# Designing a minibinder against a DUF4325 domain

The target was a DUF4325 domain-containing protein from Pseudomonadota.

Target sequence: MNSQQPKDKQLSVADDFSPFPAGRFHDDGEFNGTRFREDFLVPALQALEPAGHLIVTFEGVAGLGSSFLDEAFGGLVRVDGYSKERLDECLEISAGADHELDDFVELALRYIQRAAEG

Starting binder: SKYVPVNLKGVIISRKDLEKLAKLHAKFGLAVVRGEDEEAKKRLEKILAFLKRVLPEVYEKYSKILISFAEEDFEDAFNLLSNIGHELSKNVRN

The predicted pose of the binder on its target:
């Protein structure tokens, strides 16, 4: 159940990082997928209490690129060693009220799944 | 992916126009990640028309680069537009 609970943490891509994230690596620009993963995602996941959830919202973001999503979320598995099972337990990705961003949420989840299959 | 430094200091955009650009950009991004090349082309053309009308200095600086990137890989054009949007977001008029 990925509902808001007292143990849950929130992370807004638009408000905490950038409304215009782009690129995979540090050489691709300041607000790239590696930076988001290393500086925001991993620290937030590591700070979770047992049974806590990290809720990452895309609300307010002006779209997302495949390379950003793959590096930020697929990289959790490939680089930081998270299993898909652990991420299923502790990570929720949401478009909030911006339903036109739902496809980007699905793509992020797909990149996690594909990284776990490799 | 390709990287082009973006410097748009002094270029001011209204919040309403930045929000419109953001919506156009999201629809472009959706077409790109779906692999819908014809739709991605149409969405990029809409963004270029918007820039030409509302922010002609941005259009003059980046339109040819955006088109060139899109001819090789629409995601490169999307990423450059994202960096442009980020730089514009620093100079929003209320």

All structures and binding outcomes described here were predicted by computation, and none was measured.

## The target's Phe20 and its serine pair

The first trial, L18F, replaced a leucine in binder helix 1 that rested against target Phe20. Computed binding stayed about the same, and the starting design remained the parent. Phenylalanine met the same target residue, so an aromatic ring apparently offered no advantage over leucine.

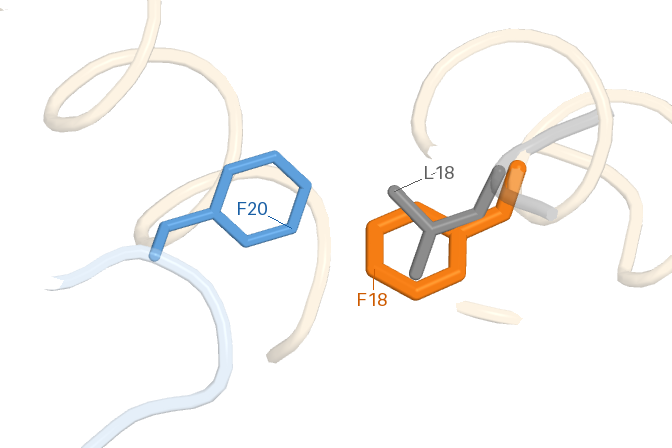
L18F beside target Phe20, with the old side chain in gray, the new one in orange and target residues in blue. The close-ups each come from a single predicted structure, whose polar contacts are dashed; some don't hold up in repeat predictions, and the text doesn't count them.

E75P removed a glutamate in binder helix 4 that lay against target Gly65 and Ser66 and hydrogen-bonded to the backbones of Ser66 and Ser67 and the Ser67 side chain. Computed binding went down, and glutamate was kept. Proline made no lasting contact with the target. A carboxylate can accept hydrogen bonds from backbone amides and serine hydroxyls, and losing that ability probably explained the drop.

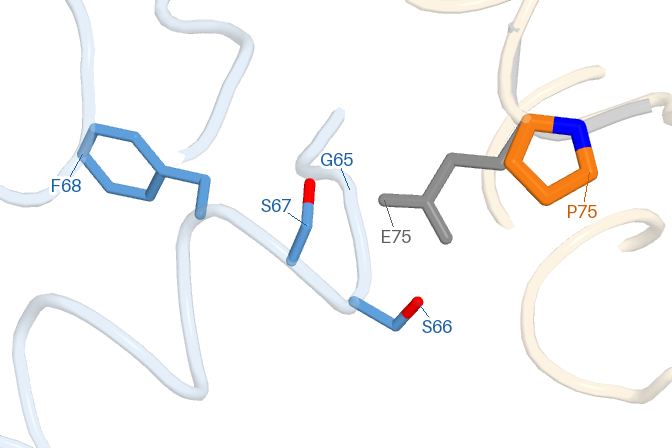
E75P with target Gly65, Ser66, Ser67 and Phe68.

## The target loops at Asp28, Phe20 and Ala62

N83H changed a helix 4 asparagine that only grazed target Ala22 and Asp28. The variant was predicted to bind more tightly and became the parent. Histidine formed a hydrogen bond to the backbone of target Asp28, suggesting that its ring placed a polar atom where asparagine could not readily reach.

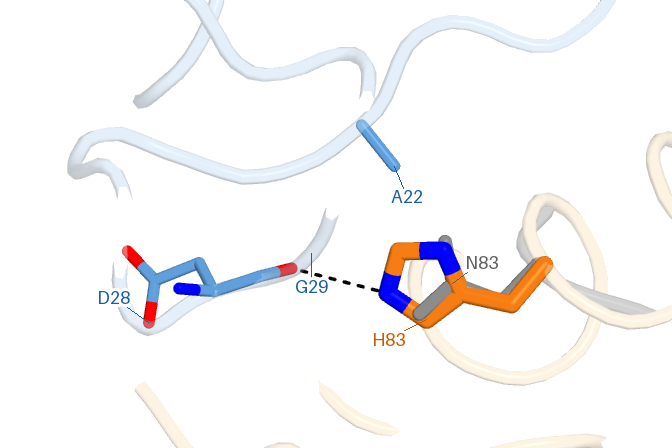
N83H with target Ala22, Asp28 and Gly29.

G85E added a side chain to a helix 4 glycine that had little contact with target Phe20. It underperformed the parent in silico and was dropped. Glutamate packed against Phe20, while binder His25 lost that ring and gained a hydrogen bond to the target Ala62 backbone. The added bulk may have disturbed the existing packing around Phe20.

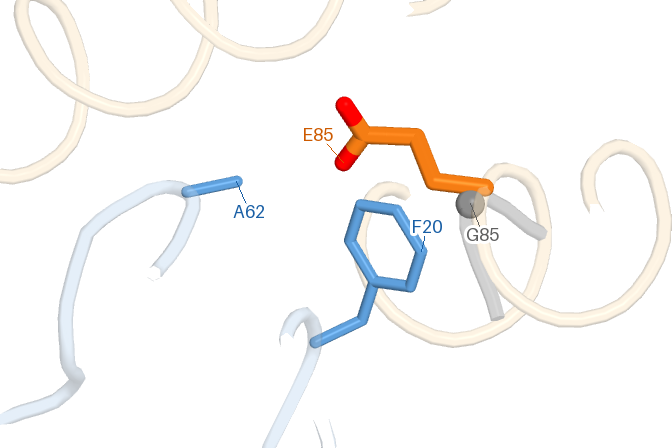
G85E with target Phe20 and Ala62.

L18I exchanged the binder leucine touching target Phe20 for its isomer. Predicted binding hardly moved, and the parent stood. Isoleucine kept the Phe20 contact, which seemed indifferent to side-chain branching.

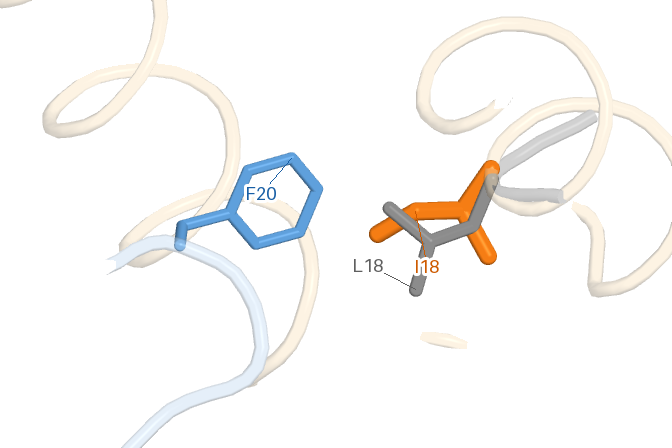
L18I beside target Phe20.

A26P replaced a helix 1 alanine that sat against target Ala62. The mutation was predicted to impair binding severely and was discarded. Proline still touched Ala62, but binder Glu75, on another helix, lost its packing against target Gly65. Proline lacks the amide hydrogen that a helix uses for backbone bonding, so it may have distorted helix 1 and shifted the fit more widely.

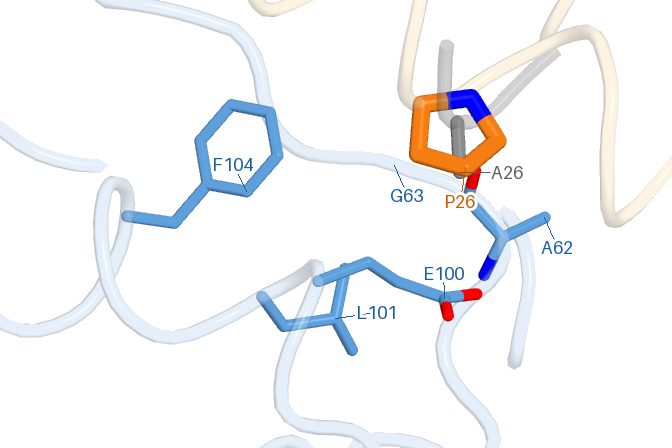
A26P with target Ala62, Gly63, Glu100, Leu101 and Phe104.

## The serine pair and the target's Phe20–Phe31 region

E75Y substituted tyrosine for the binder glutamate that packed against target Gly65 and Ser66 and hydrogen-bonded to Ser66 and Ser67. Computed binding fell steeply, so glutamate stayed. Tyrosine touched Gly65 and still bonded to Ser67, but lost Ser66. Together with the proline result, this suggested that the site needed a side chain able to engage both serines, which a bulky ring with one hydroxyl did poorly.

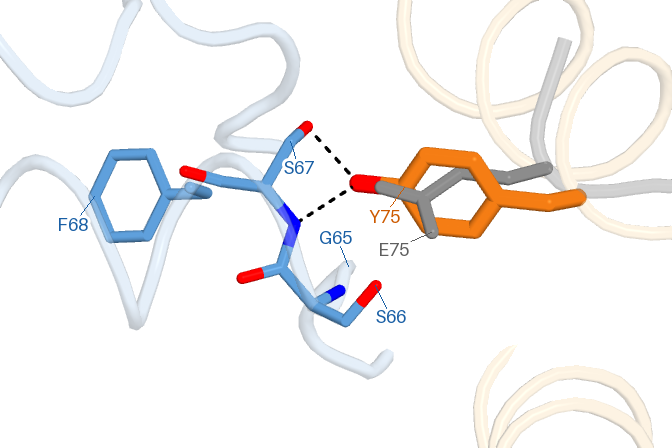
E75Y with target Gly65, Ser66, Ser67 and Phe68.

L18A cut the binder leucine beside target Phe20 down to a methyl group. The variant performed about as well as the parent in silico and was not adopted. Alanine had no persistent target contact. Since leucine, phenylalanine, isoleucine and alanine all fared alike, this contact probably contributed little.

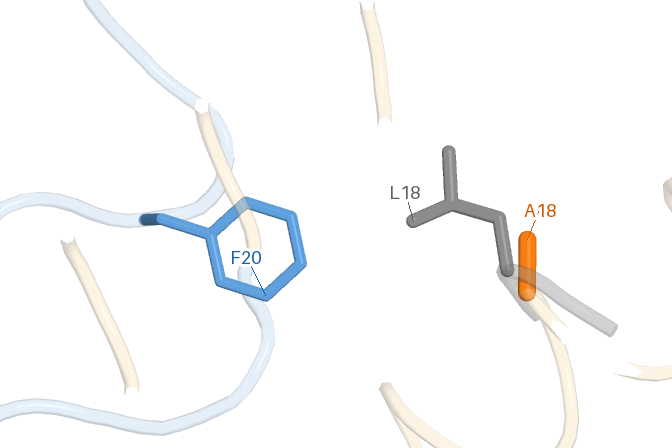
L18A near target Phe20.

A22I enlarged a helix 1 alanine that packed against target Ala62. Computed binding was essentially unchanged, and alanine was retained. Isoleucine reached target Phe20 as well as Ala62. There seemed to be room for it, although the extra contact brought no evident benefit.

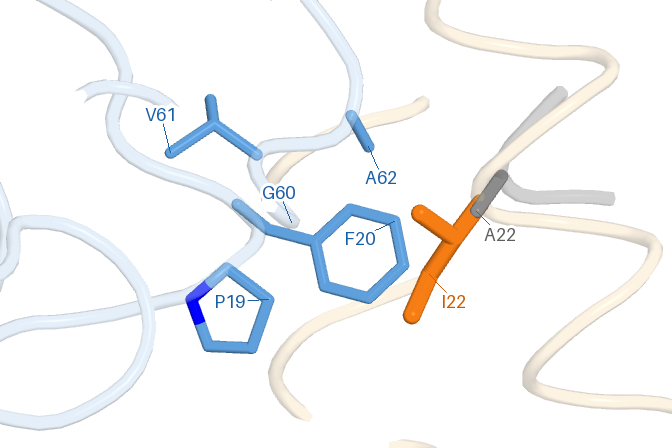
A22I with target Pro19, Phe20, Gly60, Val61 and Ala62.

H86G removed a helix 4 histidine that leaned on target Phe31. It made little difference to predicted binding, and the parent was kept. Glycine lost Phe31 and only brushed target Phe20, so the histidine contact was probably dispensable.

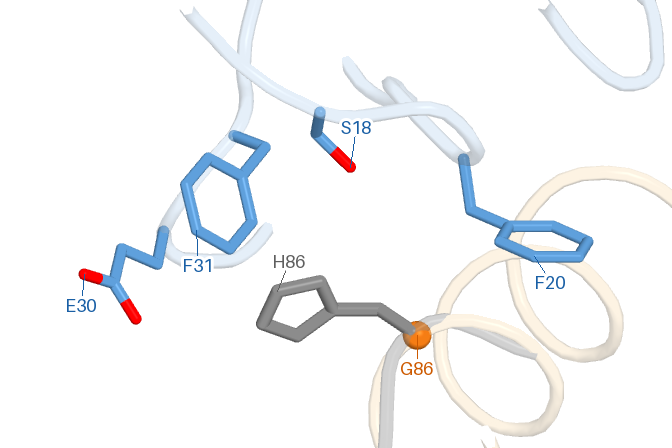
H86G with target Ser18, Phe20, Glu30 and Phe31.

## Binder position 82 and the target loops facing it

S82I replaced a helix 4 serine that touched target Phe20. The variant was predicted to bind far more weakly and was set aside. Isoleucine packed against target Phe20 and Ala22. Elsewhere, binder Lys23 gained a salt bridge to target Glu100, binder His86 reached Phe20, and binder Ala26 traded its packing on target Ala62 for a backbone hydrogen bond. Binder Glu75 lost its packing against target Gly65 and Ser66. A nonpolar side chain that branches close to the backbone may have fitted badly here and pushed the binder out of position.

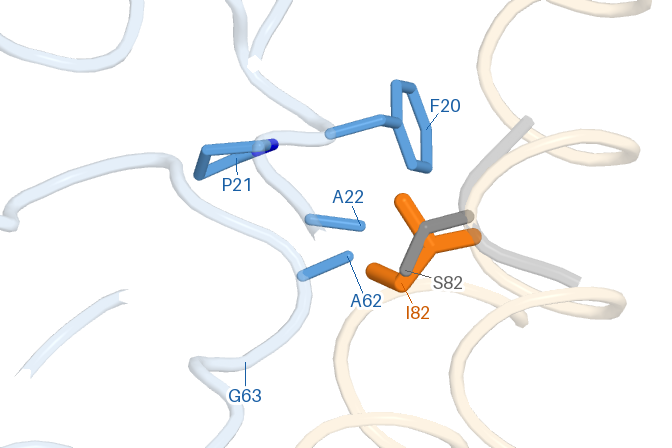
S82I with target Phe20, Pro21, Ala22, Ala62 and Gly63.

S82Q put glutamine in place of the same serine beside target Phe20. Computed binding went up, and this variant, which also carried N83H, became the parent. Glutamine packed against target Phe20 and Ala22 and hydrogen-bonded to the backbones of target Pro21, Ala62 and Gly63. The binder's own Ala22 also gained contact with Phe20. Isoleucine had touched the same target side chains, so the benefit probably came from glutamine's flexible reach and terminal amide, which could donate and accept hydrogen bonds and thereby link two target loops.

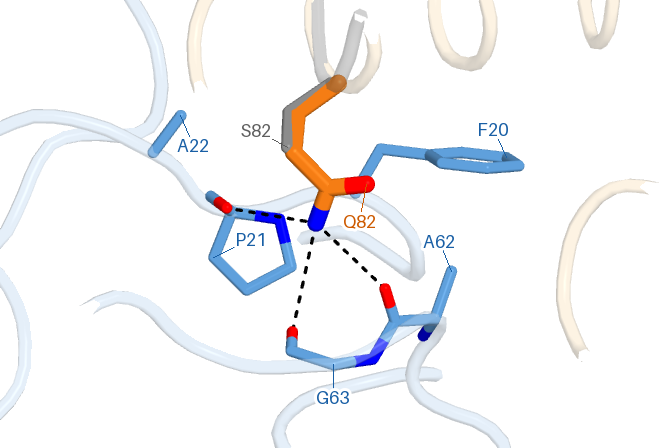
S82Q with target Phe20, Pro21, Ala22, Ala62 and Gly63.

## Binder helix 1 beside the target's Phe104

G29N introduced a side chain at a helix 1 glycine that had only slight contact with target Phe104. The mutation was predicted to impair binding, and glycine was kept. Asparagine packed against target Gly63 and Phe104 and bonded to the target Leu64 backbone. Binder Gln82 gained packing on Gly63, and binder His86 and Ser89 reached target Phe20. However, binder Leu18 and Ala22 both lost Phe20, and the latter also lost target Ala62. The added bulk may have levered helix 1 away from its seat, costing more than the new contacts returned.

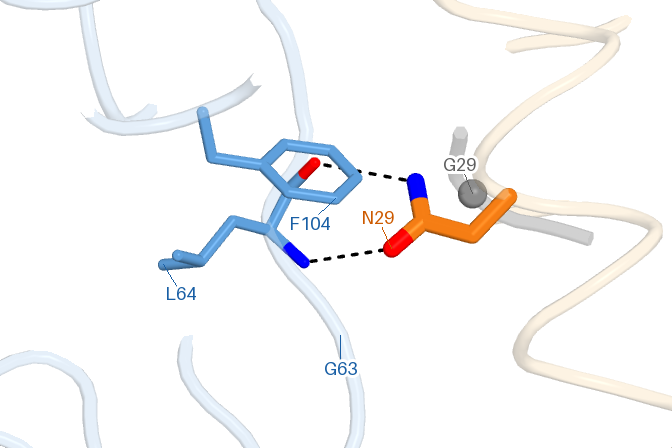
G29N with target Gly63, Leu64 and Phe104.

L30M changed a helix 1 leucine that packed against target Asp103 and Phe104. Computed binding held roughly level, leaving the parent in place. Methionine preserved those contacts and added target Leu101. Either hydrophobic side chain apparently covered this surface adequately.

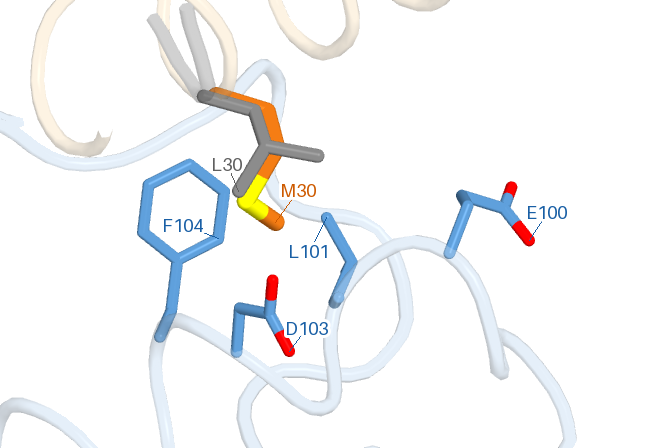
L30M with target Glu100, Leu101, Asp103 and Phe104.

## Binder helix 4 along the target loops

G85Y placed tyrosine at the binder glycine that skimmed target Phe20. It underperformed the parent by a wide margin in silico and was dropped. Tyrosine and binder His86 both packed against Phe20, and binder Glu75 gained packing on target Ser67. Meanwhile, binder Leu18 and Ala22 lost Phe20, and the latter lost target Ala62 too. As with glutamate, a side chain at position 85 seemed to compete with helix 1 for the space around Phe20.

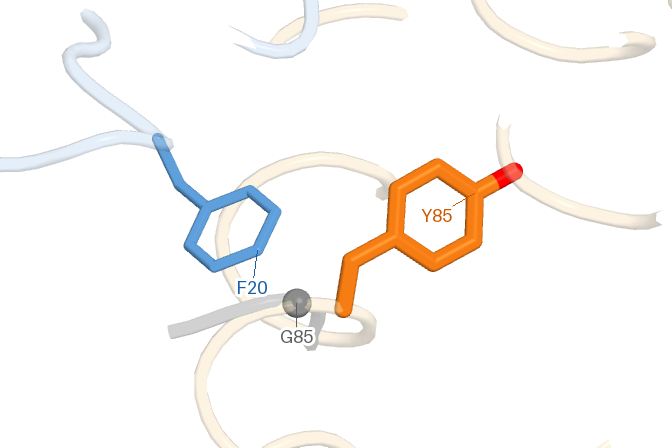
G85Y beside target Phe20.

Q82R replaced the binder glutamine that touched target Phe20 and Ala22 and bonded to the backbones of target Pro21, Ala62 and Gly63. Computed binding dropped sharply, and glutamine stayed. The complex could not be modelled with confidence, so no contacts were available to explain the result. Arginine is longer and charged, and its side chain donates hydrogen bonds without readily accepting them, so it may have been unable to fit where the amide did.

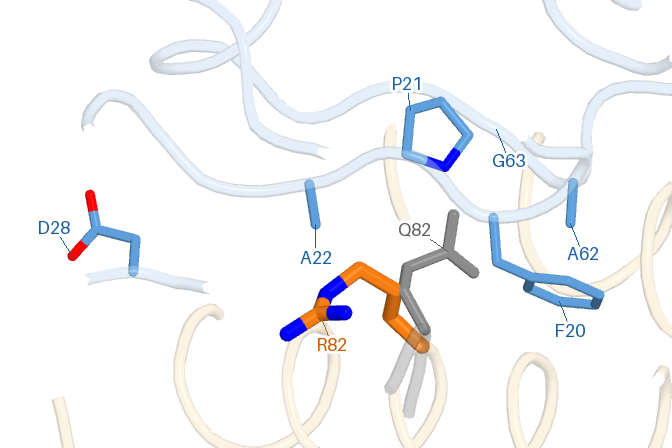
Q82R with target Phe20, Pro21, Ala22, Asp28, Ala62 and Gly63.

F78T shrank a helix 4 phenylalanine that lay across target Gly63, Leu64 and Gly65. The variant was predicted to bind much more weakly and was not carried forward. Threonine kept only a glancing contact with Gly65. Binder Asn79 gained a bond to the target Gly23 backbone and binder His86 reached target Phe20, but binder Ala22, Ala26 and Leu30 lost their packing on target Phe20, Ala62 and Asp103, respectively. Glycines leave backbone exposed for a flat ring to cover, and losing that cover probably loosened the wider interface.

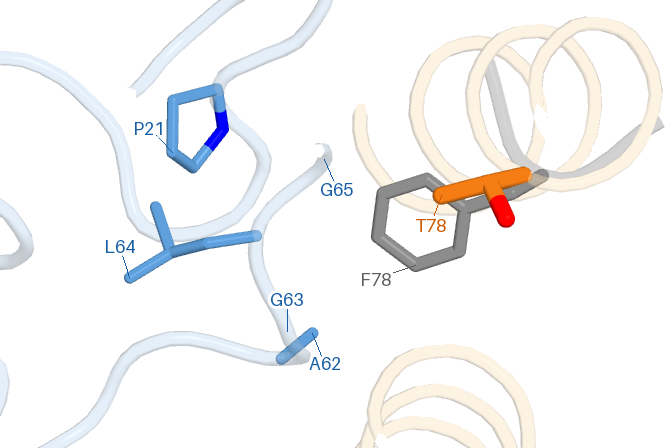
F78T with target Pro21, Ala62, Gly63, Leu64 and Gly65.

## The interface as a whole

The best design carried S82Q/N83H. It outperformed the starting binder in silico, and its interface was predicted with confidence.

Final binder: SKYVPVNLKGVIISRKDLEKLAKLHAKFGLAVVRGEDEEAKKRLEKILAFLKRVLPEVYEKYSKILISFAEEDFEDAFNLLQHIGHELSKNVRN

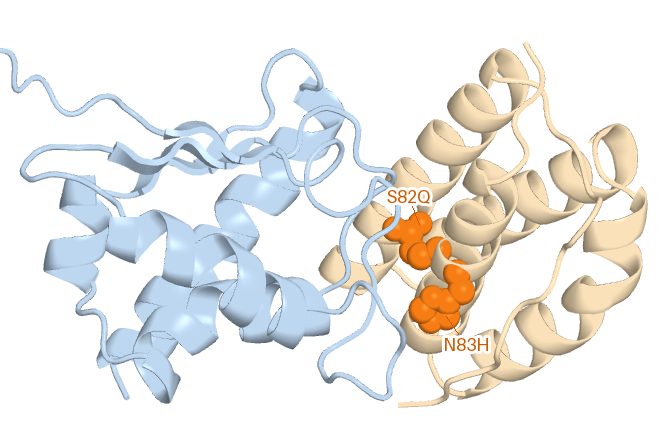
The final complex, with the target in pale blue, the binder in pale orange and the side chains changed by S82Q/N83H as orange spheres.

The predictions favored a binder whose helix 4 read the target's exposed backbone. That meant a glutamate at position 75 for target Ser66 and Ser67, and a broad ring such as phenylalanine at 78 over target Gly63 to Gly65. It also meant a glutamine at 82 linking target Pro21 to Ala62 and Gly63, and a histidine at 83 reaching the target Asp28 backbone.

On helix 1, leucine or methionine at position 30 suited target Phe104. Binder Val33 also packed there and binder Arg34 paired with target Asp103, although neither was tested. Binder positions 18, 22 and 86 tolerated the substitutions tried.

The predictions favored keeping glycine at binder positions 29 and 85, and avoiding proline at 26, proline or tyrosine at 75, threonine at 78, and isoleucine or arginine at 82. Added packing alone did not raise computed binding. The gains came from polar side chains that reached the target backbone while leaving the surrounding contacts intact.